Student: The target is SsrA-binding protein from a Chloroflexota bacterium: MTFARNRKAYYDYEILDKFEAGIVLNGPEIKSIRNSNLSIAESRVLVNKGEAWLVGCHVAEYKFDSNTEAYDPIRDRKLLLHKKQIEKLSGARTQKGLTIVPLSVYMKRNFIKIEIALARGKKKYDKRASIKEKDSNRSISRVLKSKNK

The starting minibinder is: SEEYVALAIWLEGVKFKSKEDVKKFFEKFVERLKEKGIEAEIKDLEIEMEKKGKGDLAYAAAAMALIKYKGNWEEVEEIFLDFLEEYKEKNR

Predicted starting complex, target first:
């Protein structure tokens, strides 16, 4: 049971390592996630003072909740990881060009889990050059065909 | 001082007669943690009951039991899974 996927992450990044983490949630968030009402594509994982935090993850407000307290759909959420995993992520984050992005949120047994990745950004030039080169080659082929008239 | 951790637990496919029975289930789980020397308390409990199956009141509870505890979150998850299996066996 997968509630959200960051499919674009595999296009934008080279995935170097993956980790499974727990997420500290509140009741309204669990209800919305159960209905897949969340977005992780623009979120990131930050490591600070030995803690890992999911930042920028939007979990829609559950409208049928009778609670009157203010709901923050984009609050920072603590991730549950092993100490060794946090140390690895912290050490790797000091390297230039590395970031930590979520890949998916899913149910594992009785717990909501998130798969996160240590990732290297693909250079925009490299992606654009690859796409542009392919399109240019097709255009050249079209021009050559029209000259055979 | 040690930092407390909150654990969100999702129940699925387990029969309960009422929200009160779900509450008692989690209270007994917290007692199990205390018996194993893990300081714990229920900080929040959200329960959504959904009738399933024929003739029985059965629930996939979207339960978030926000359990504040000191210790290893992996151990607490393992204790929960064992506790849940014991409950299922007693309440077939």
């Amino acid at each position: 049971m997968t509630f959200a996927r960051n499919r674009k992450a595999y296009y934008d990044y080279e995935i170097l390592d993956k980790f499974e983490a727990g997420i500290v949630l509140n009741g309204p968030e669990i209800k919305s996630i159960r209905n897949s009402n969340l977005s992780i594509a623009e979120s990131r994982v930050l490591v600070n003072k030995g803690e890992a935090w999911l930042v920028g993850c939007h979990v829609a407000e559950y409208k049928f909740d009778s609670n009157t307290e203010a709901y923050d759909p984009i609050r920072d959420r603590k991730l549950l990881l092993h100490k060794k995993q946090i140390e690895k992520l912290s050490g790797a984050r000091t390297q230039k060009g590395l970031t930590i992005v979520p890949l998916s949120v899913y149910m594992k047994r009785n717990f909501i889990k998130i798969e996160i990745a240590l990732a290297r950004g693909k250079k925009k030039y490299d992606k654009r050059a690859s796409i542009k080169e392919k399109d240019s080659n097709r255009s050249i082929s079209r021009v050559l065909k029209s000259k055979n008239k | 001082s040690e930092e407390y951790v909150a654990l969100a637990i999702w129940l699925e496919g387990v029969k309960f007669k009422s929200k009160e029975d779900v509450k008692k289930f989690f209270e007994k789980f917290v007692e199990r943690l205390k018996e194993k020397g893990i300081e714990a308390e229920i900080k929040d409990l959200e329960i959504e009951m959904e009738k399933k199956g024929k003739g029985d009141l059965a629930y996939a509870a979207a339960a978030m039991a926000l359990i504040k505890y000191k210790g290893n979150w992996e151990e607490v998850e393992e204790i929960f899974l064992d506790f849940l299996e014991e409950y299922k066996e007693k309440n077939r």

Tutor: All structures and binding changes here come from a model's predictions for each variant, not from measurements.

Student: The first round is L7→A, in the binder's first strand, where the leucine rests against the target's F111. What happens?

Tutor: The edit is predicted to impair binding severely, and the model cannot place the binder with confidence. Alanine is probably too short to cover the aromatic ring as leucine does.

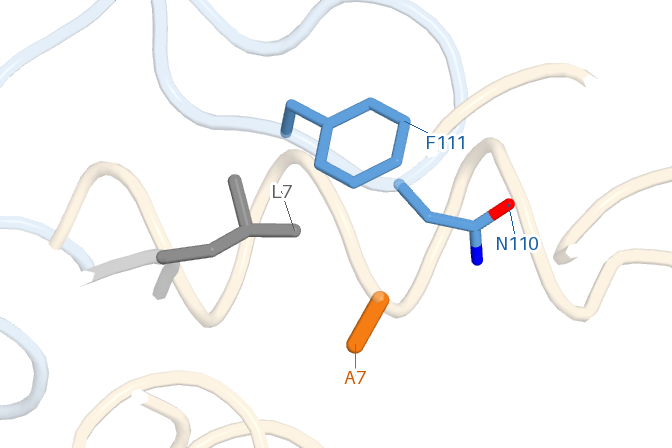
L7→A beside the target's N110 and F111, with the old side chain gray, the new one orange and target residues blue. These views use one predicted model apiece and draw its polar contacts as dashes; the text goes by what most predictions agree on, which may be fewer bonds.

Student: What about W10→L on the same strand? The tryptophan touches the target's R34 and M107 and forms backbone hydrogen bonds with its N110.

Tutor: It underperforms badly in silico, again with no reliable placement. Leucine can make the same backbone bonds, so the loss likely concerns the broad indole ring, which suits lying against arginine and methionine side chains.

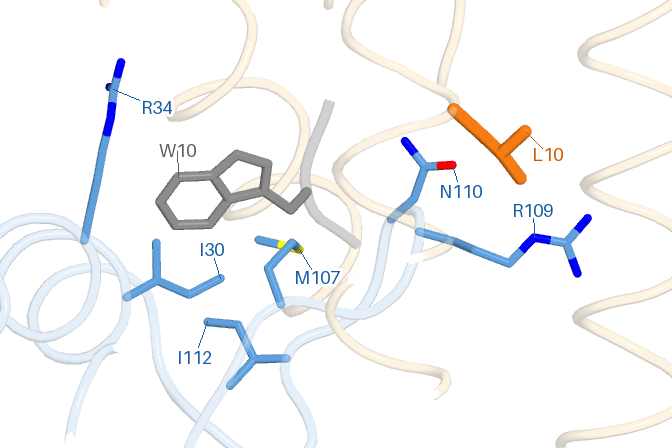
W10→L with the target's I30, R34, M107, R109, N110 and I112.

Student: In the binder's second helix, E77 touches the target's F111 and forms a salt bridge with its K113. How does E77→S fare?

Tutor: It is expected to reduce affinity sharply. No trustworthy complex emerges, plausibly because serine has neither the charge to pair with lysine nor the length to lie along the ring.

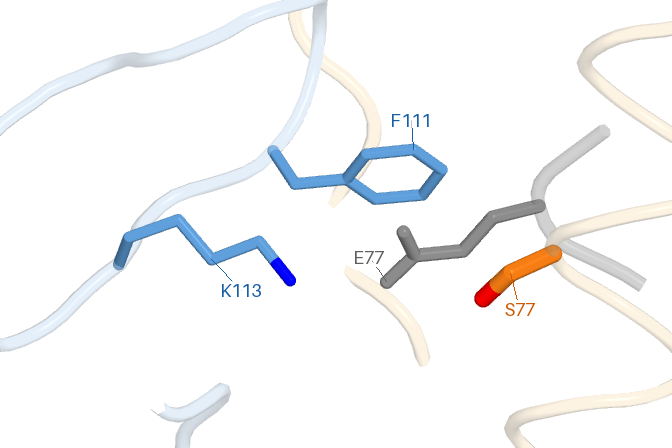
E77→S near the target's F111 and K113.

Student: And E46→D, in the second strand? The glutamate only grazes the target's G27.

Tutor: This is predicted to improve binding, and it becomes the running best. Aspartate settles against the target's N26 and hydrogen-bonds to the backbone of G27. Its shorter chain seems to position the carboxylate well at the start of a target helix, where backbone NH groups are often free. The binder's E78 also gains a salt bridge with the target's R109.

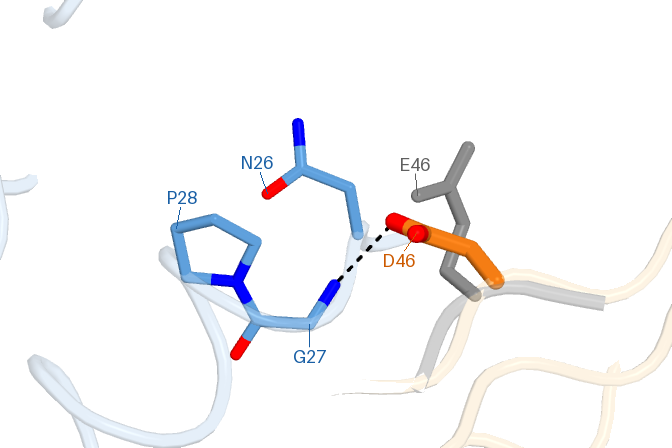
E46→D beside the target's N26, G27 and P28.

Student: With D46 in place, what does E78→D do? That shortens the helix residue now paired with the target's R109.

Tutor: It outperforms the running best in silico and is carried forward. The salt bridge persists, while the binder's E74 loses its hydrogen bond to the target's H82. A less flexible side chain may hold the charge more steadily, but the contacts don't explain the gain.

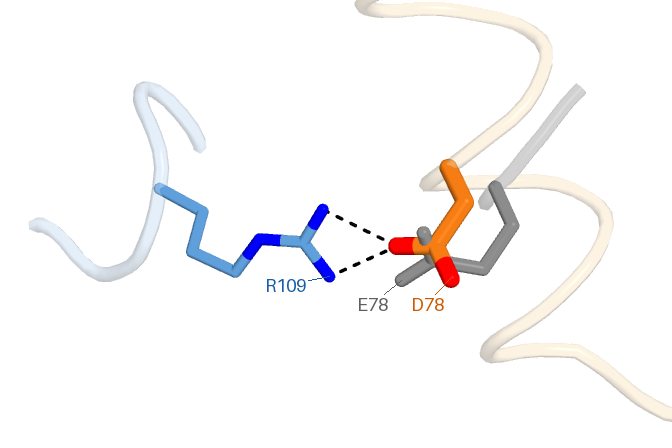
E78→D and the target's R109.

Student: Further along that helix, L81 lies against the target's R109 and F111. What about L81→F?

Tutor: A large drop in affinity is expected. Phenylalanine keeps R109 but loses F111. The binder's Y4 also leaves the target's L80, and its E50 loses a salt bridge to the target's K31. The rigid ring apparently cannot fit where the branched leucine does.

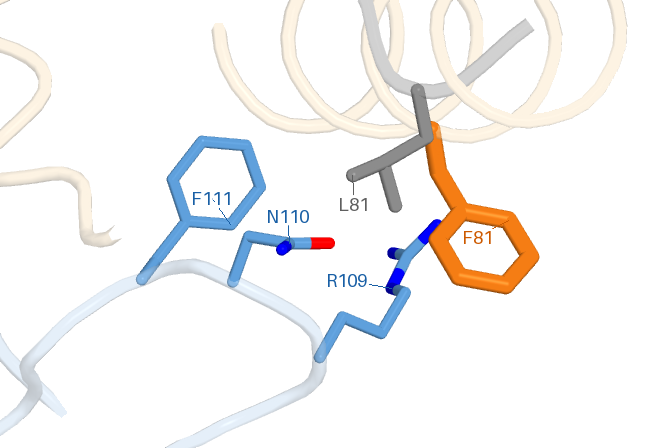
L81→F with the target's R109, N110 and F111.

Student: Next is W73→Q, earlier in that helix. The tryptophan contacts the target's L80, L81 and H82.

Tutor: The edit is expected to enhance affinity, so the running best now carries E46→D/E78→D/W73→Q. Glutamine retains only H82, but the binder's L66 now meets the target's L80. Removing the bulky ring may let the neighboring strand settle closer.

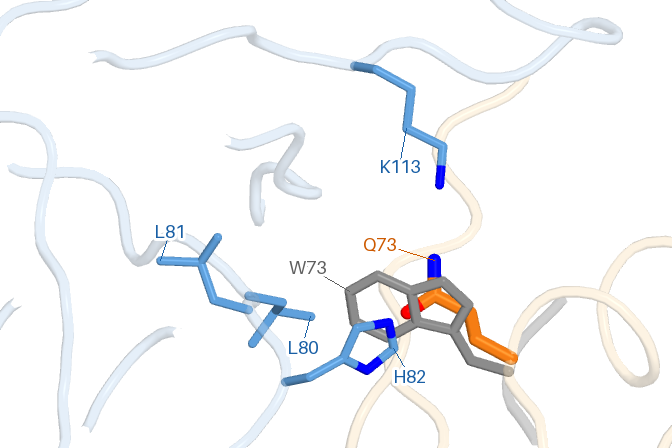
W73→Q with the target's L80, L81, H82 and K113.

Student: In this running best, E77 forms salt bridges with the target's R109 and K113 and still touches F111. How does E77→I do?

Tutor: It underperforms by a wide margin in silico. Isoleucine keeps the F111 contact, but the salt bridges vanish and the binder shifts, separating its E50 from the target's K31 and its L66 from the target's L80. Together with serine, this suggests that the negative charge matters more than nonpolar contact here.

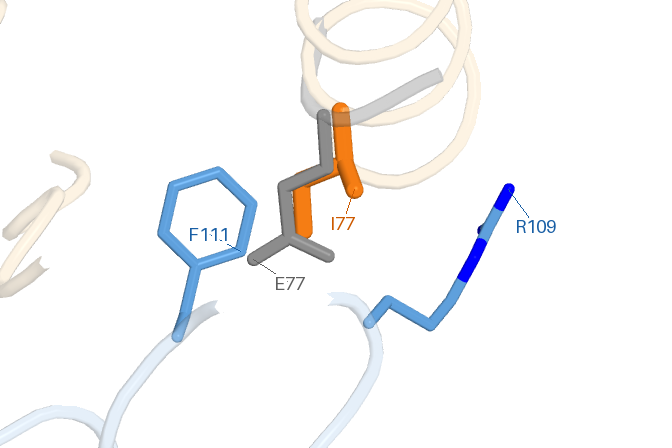
E77→I near the target's R109 and F111.

Student: What about F80→R? This phenylalanine in the binder's second helix sits against the target's F111.

Tutor: Binding is predicted to be greatly impaired, and the binder's position becomes uncertain. Arginine probably breaks up the nonpolar cluster around F111, while bringing positive charge close to the target's R109.

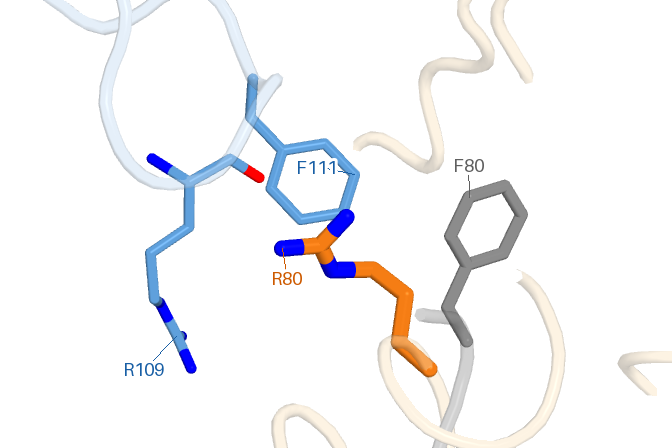
F80→R near the target's R109 and F111.

Student: Back at the binder's L81, which touches the target's R109 and F111, what does L81→Y do?

Tutor: It too is expected to reduce affinity steeply. Like phenylalanine, tyrosine holds R109 and loses F111, which again suggests a poor fit for a ring. The binder's I9 comes away from the target's N110, and a new salt bridge from the binder's E12 to the target's R34 does not compensate.

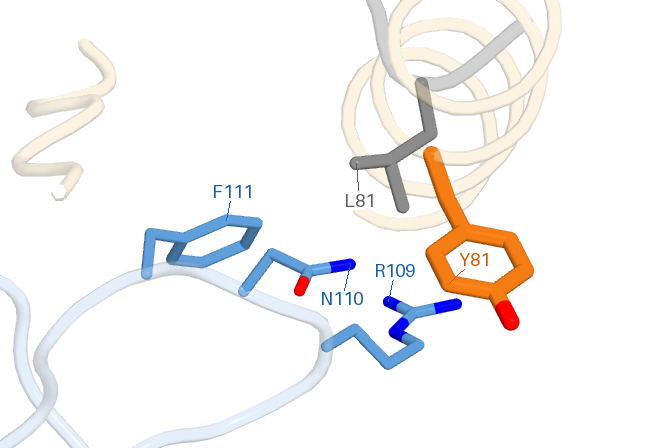
L81→Y with the target's R109, N110 and F111.

Student: And L81→Q, putting a polar side chain against those same target residues?

Tutor: It underperforms in silico, though less drastically than the aromatics. Glutamine touches R109 and hydrogen-bonds to its backbone and to N110, which may soften the loss, but the binder's L66 slips off the target's L80. Every replacement here gives up F111, so that contact is likely leucine's main contribution.

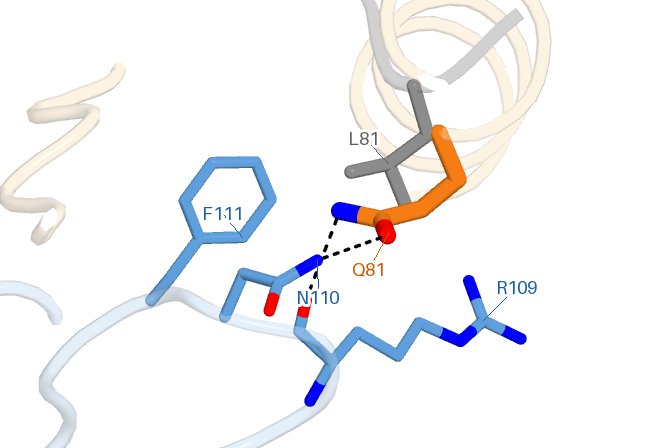
L81→Q with the target's R109, N110 and F111.

Student: In the same helix, E74 just brushes the target's R109. What about E74→T?

Tutor: Predicted binding is essentially unchanged, and the running best keeps E74. Threonine brushes R109 just as lightly, and the binder's M49 picks up a backbone hydrogen bond to the target's K31. This position seems too peripheral for its charge to count for much.

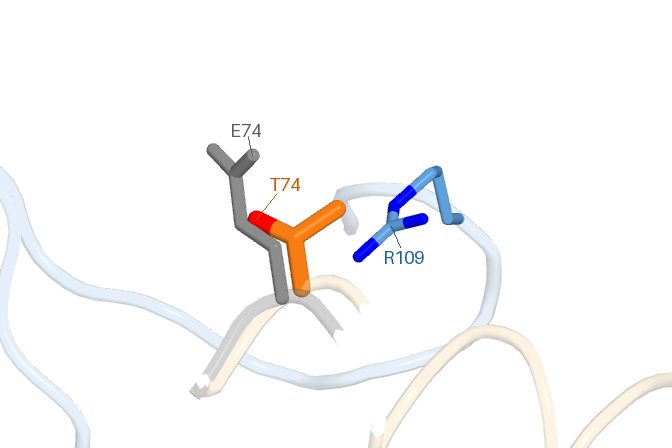
E74→T and the target's R109.

Student: How does E77→R fare? It replaces the glutamate that touches the target's F111 and pairs with its R109 and K113.

Tutor: It is predicted to impair binding heavily, leaving no dependable pose. A positive side chain between arginine and lysine should be repelled by both. Serine, isoleucine and arginine all point to a need for an acid here.

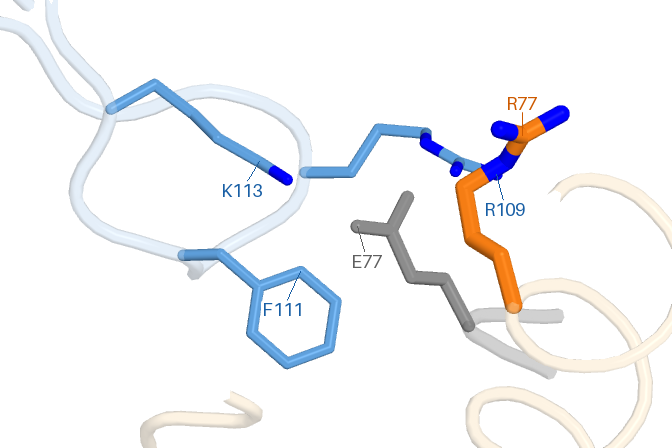
E77→R with the target's R109, F111 and K113.

Student: In the first strand, V5 makes only glancing contact with the target's L80. What happens with V5→Q?

Tutor: The variant underperforms markedly in silico. Glutamine merely skims the target's H82. The binder's E3 and W10 gain contacts, but its Y4 loses the target's L80, its I9 loses N110, and its A8 loses a backbone hydrogen bond with I112. Valine favors strand structure, so it may help keep this edge aligned with the target's strand.

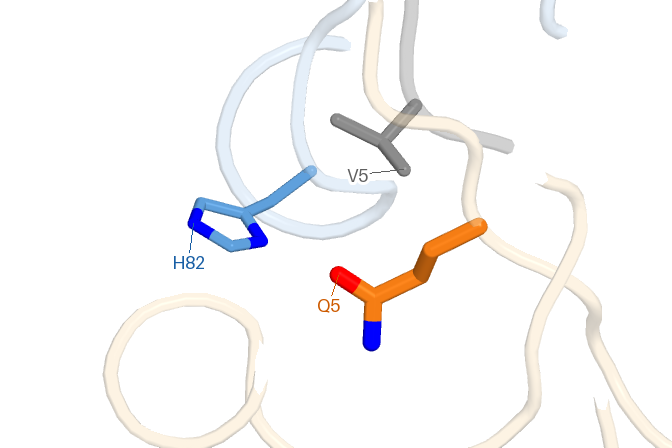
V5→Q and the target's H82.

Student: What about D78→R, at the aspartate paired with the target's R109?

Tutor: Affinity is expected to fall sharply. The new arginine finds no lasting contact with the target. Since glutamate and aspartate both form the salt bridge, the likely cause is trading attraction to R109 for repulsion.

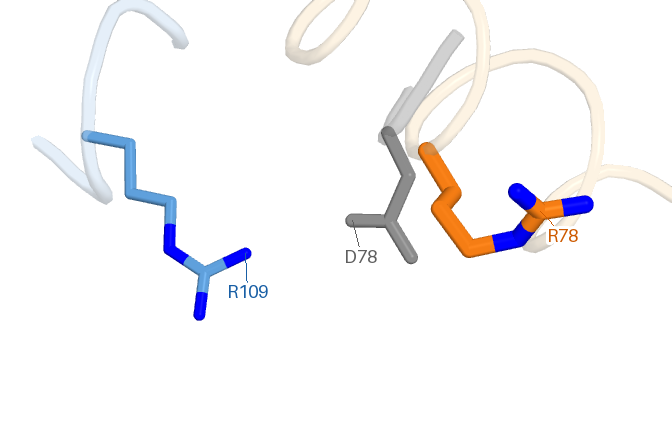
D78→R and the target's R109.

Student: Near the start of the first strand, E3 lightly touches the target's L81, H82 and K83. And E3→V?

Tutor: That is predicted to impair binding substantially. Valine makes no steady target contact, and the binder's L66 loses the target's L80, although its A8 gains I30 and its M49 gains a backbone hydrogen bond to K31. Glutamate may offer a loose attraction to K83, but such faint contacts hardly explain so large a change.

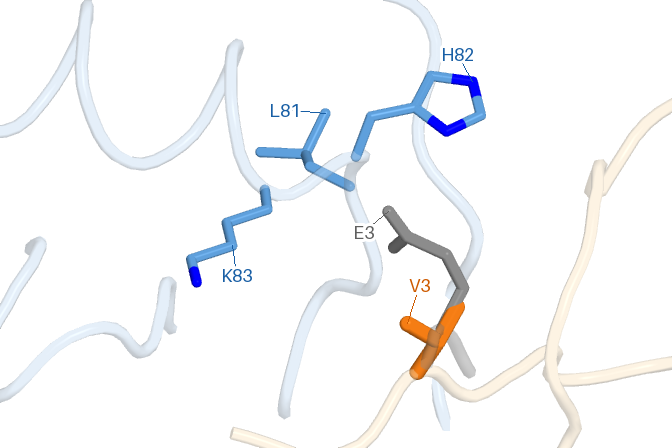
E3→V near the target's L81, H82 and K83.

Student: On that strand, A6 nestles against the target's L80. What does A6→R do?

Tutor: It underperforms greatly in silico. Arginine reaches the target's V24 as well as L80, and the binder's A8 and W10 gain contacts. However, its Y4 loses the target's L80, its I9 loses N110, and its E50 loses the salt bridge to K31. A long charged chain probably crowds this nonpolar spot and displaces the strand.

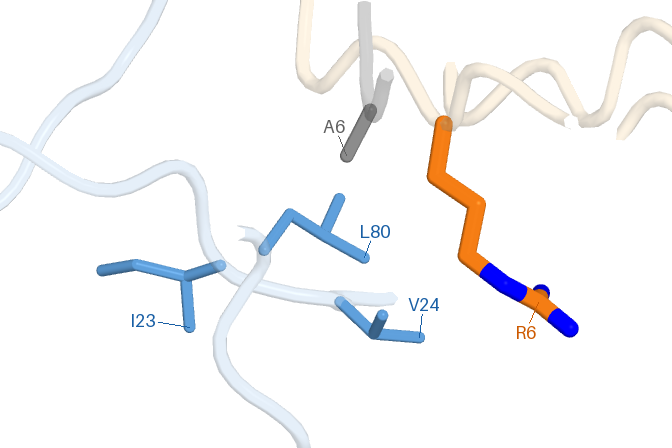
A6→R with the target's I23, V24 and L80.

Student: In the binder's third strand, L66 also rests on the target's L80. How about L66→R?

Tutor: It is expected to reduce affinity a great deal. Arginine has no stable partner on the target. The binder's A8 and W10 gain contacts, but Y4, I9 and E50 lose the same ones as in the previous round. The patch around the target's L80 seems to need nonpolar cover.

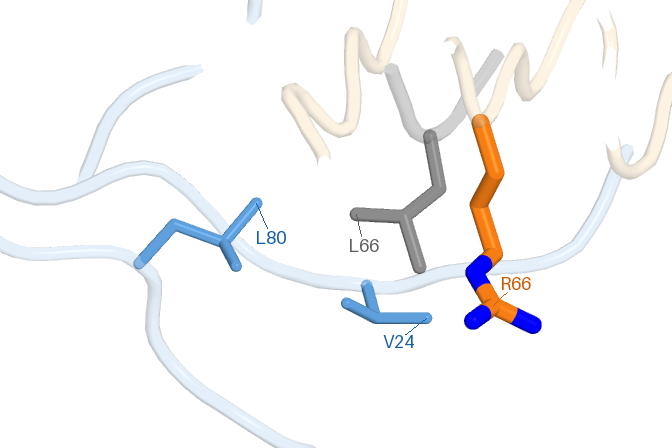
L66→R near the target's V24 and L80.

Student: Which design is best overall?

Tutor: The one with E46→D/E78→D/W73→Q. It far outperforms the start in silico, and its interface is modelled with confidence: SEEYVALAIWLEGVKFKSKEDVKKFFEKFVERLKEKGIEAEIKDLDIEMEKKGKGDLAYAAAAMALIKYKGNQEEVEDIFLDFLEEYKEKNR

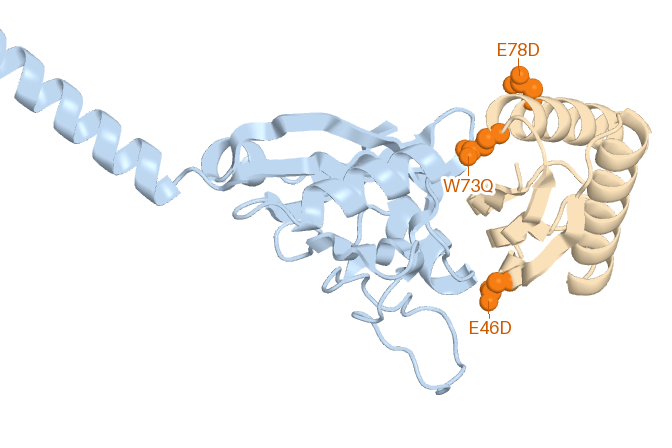
The whole final complex, with the target pale blue, the binder pale orange and side chains that differ from the start as orange spheres.

Student: So what does this target want from a binder?

Tutor: The predictions favor nonpolar cover for the target's F111, supplied by the binder's L7, I9, F80 and L81, with leucine preferred at 81 over rings or glutamine. Beside that cluster they favor acids: the binder's E77 for the target's R109 and K113, and D78 for R109.

Along the binder's first strand, they favor keeping E3, V5 and the large W10, with the backbone of A8 bonded to the target's I112. The target's L80 suits the binder's small A6 and nonpolar L66, with glutamine preferred over tryptophan at nearby position 73. At the target's N26 and G27, the short acid D46 is favored. The binder's E48 and E50 pair with the target's K31, though neither is tested by an edit, and position 74 tolerates threonine.

The predictions argue against shrinking the binder's L7 or W10, removing the charge at 77, or placing arginine at 6, 66, 77, 78 or 80, where it meets either a nonpolar patch or the target's own positive charge.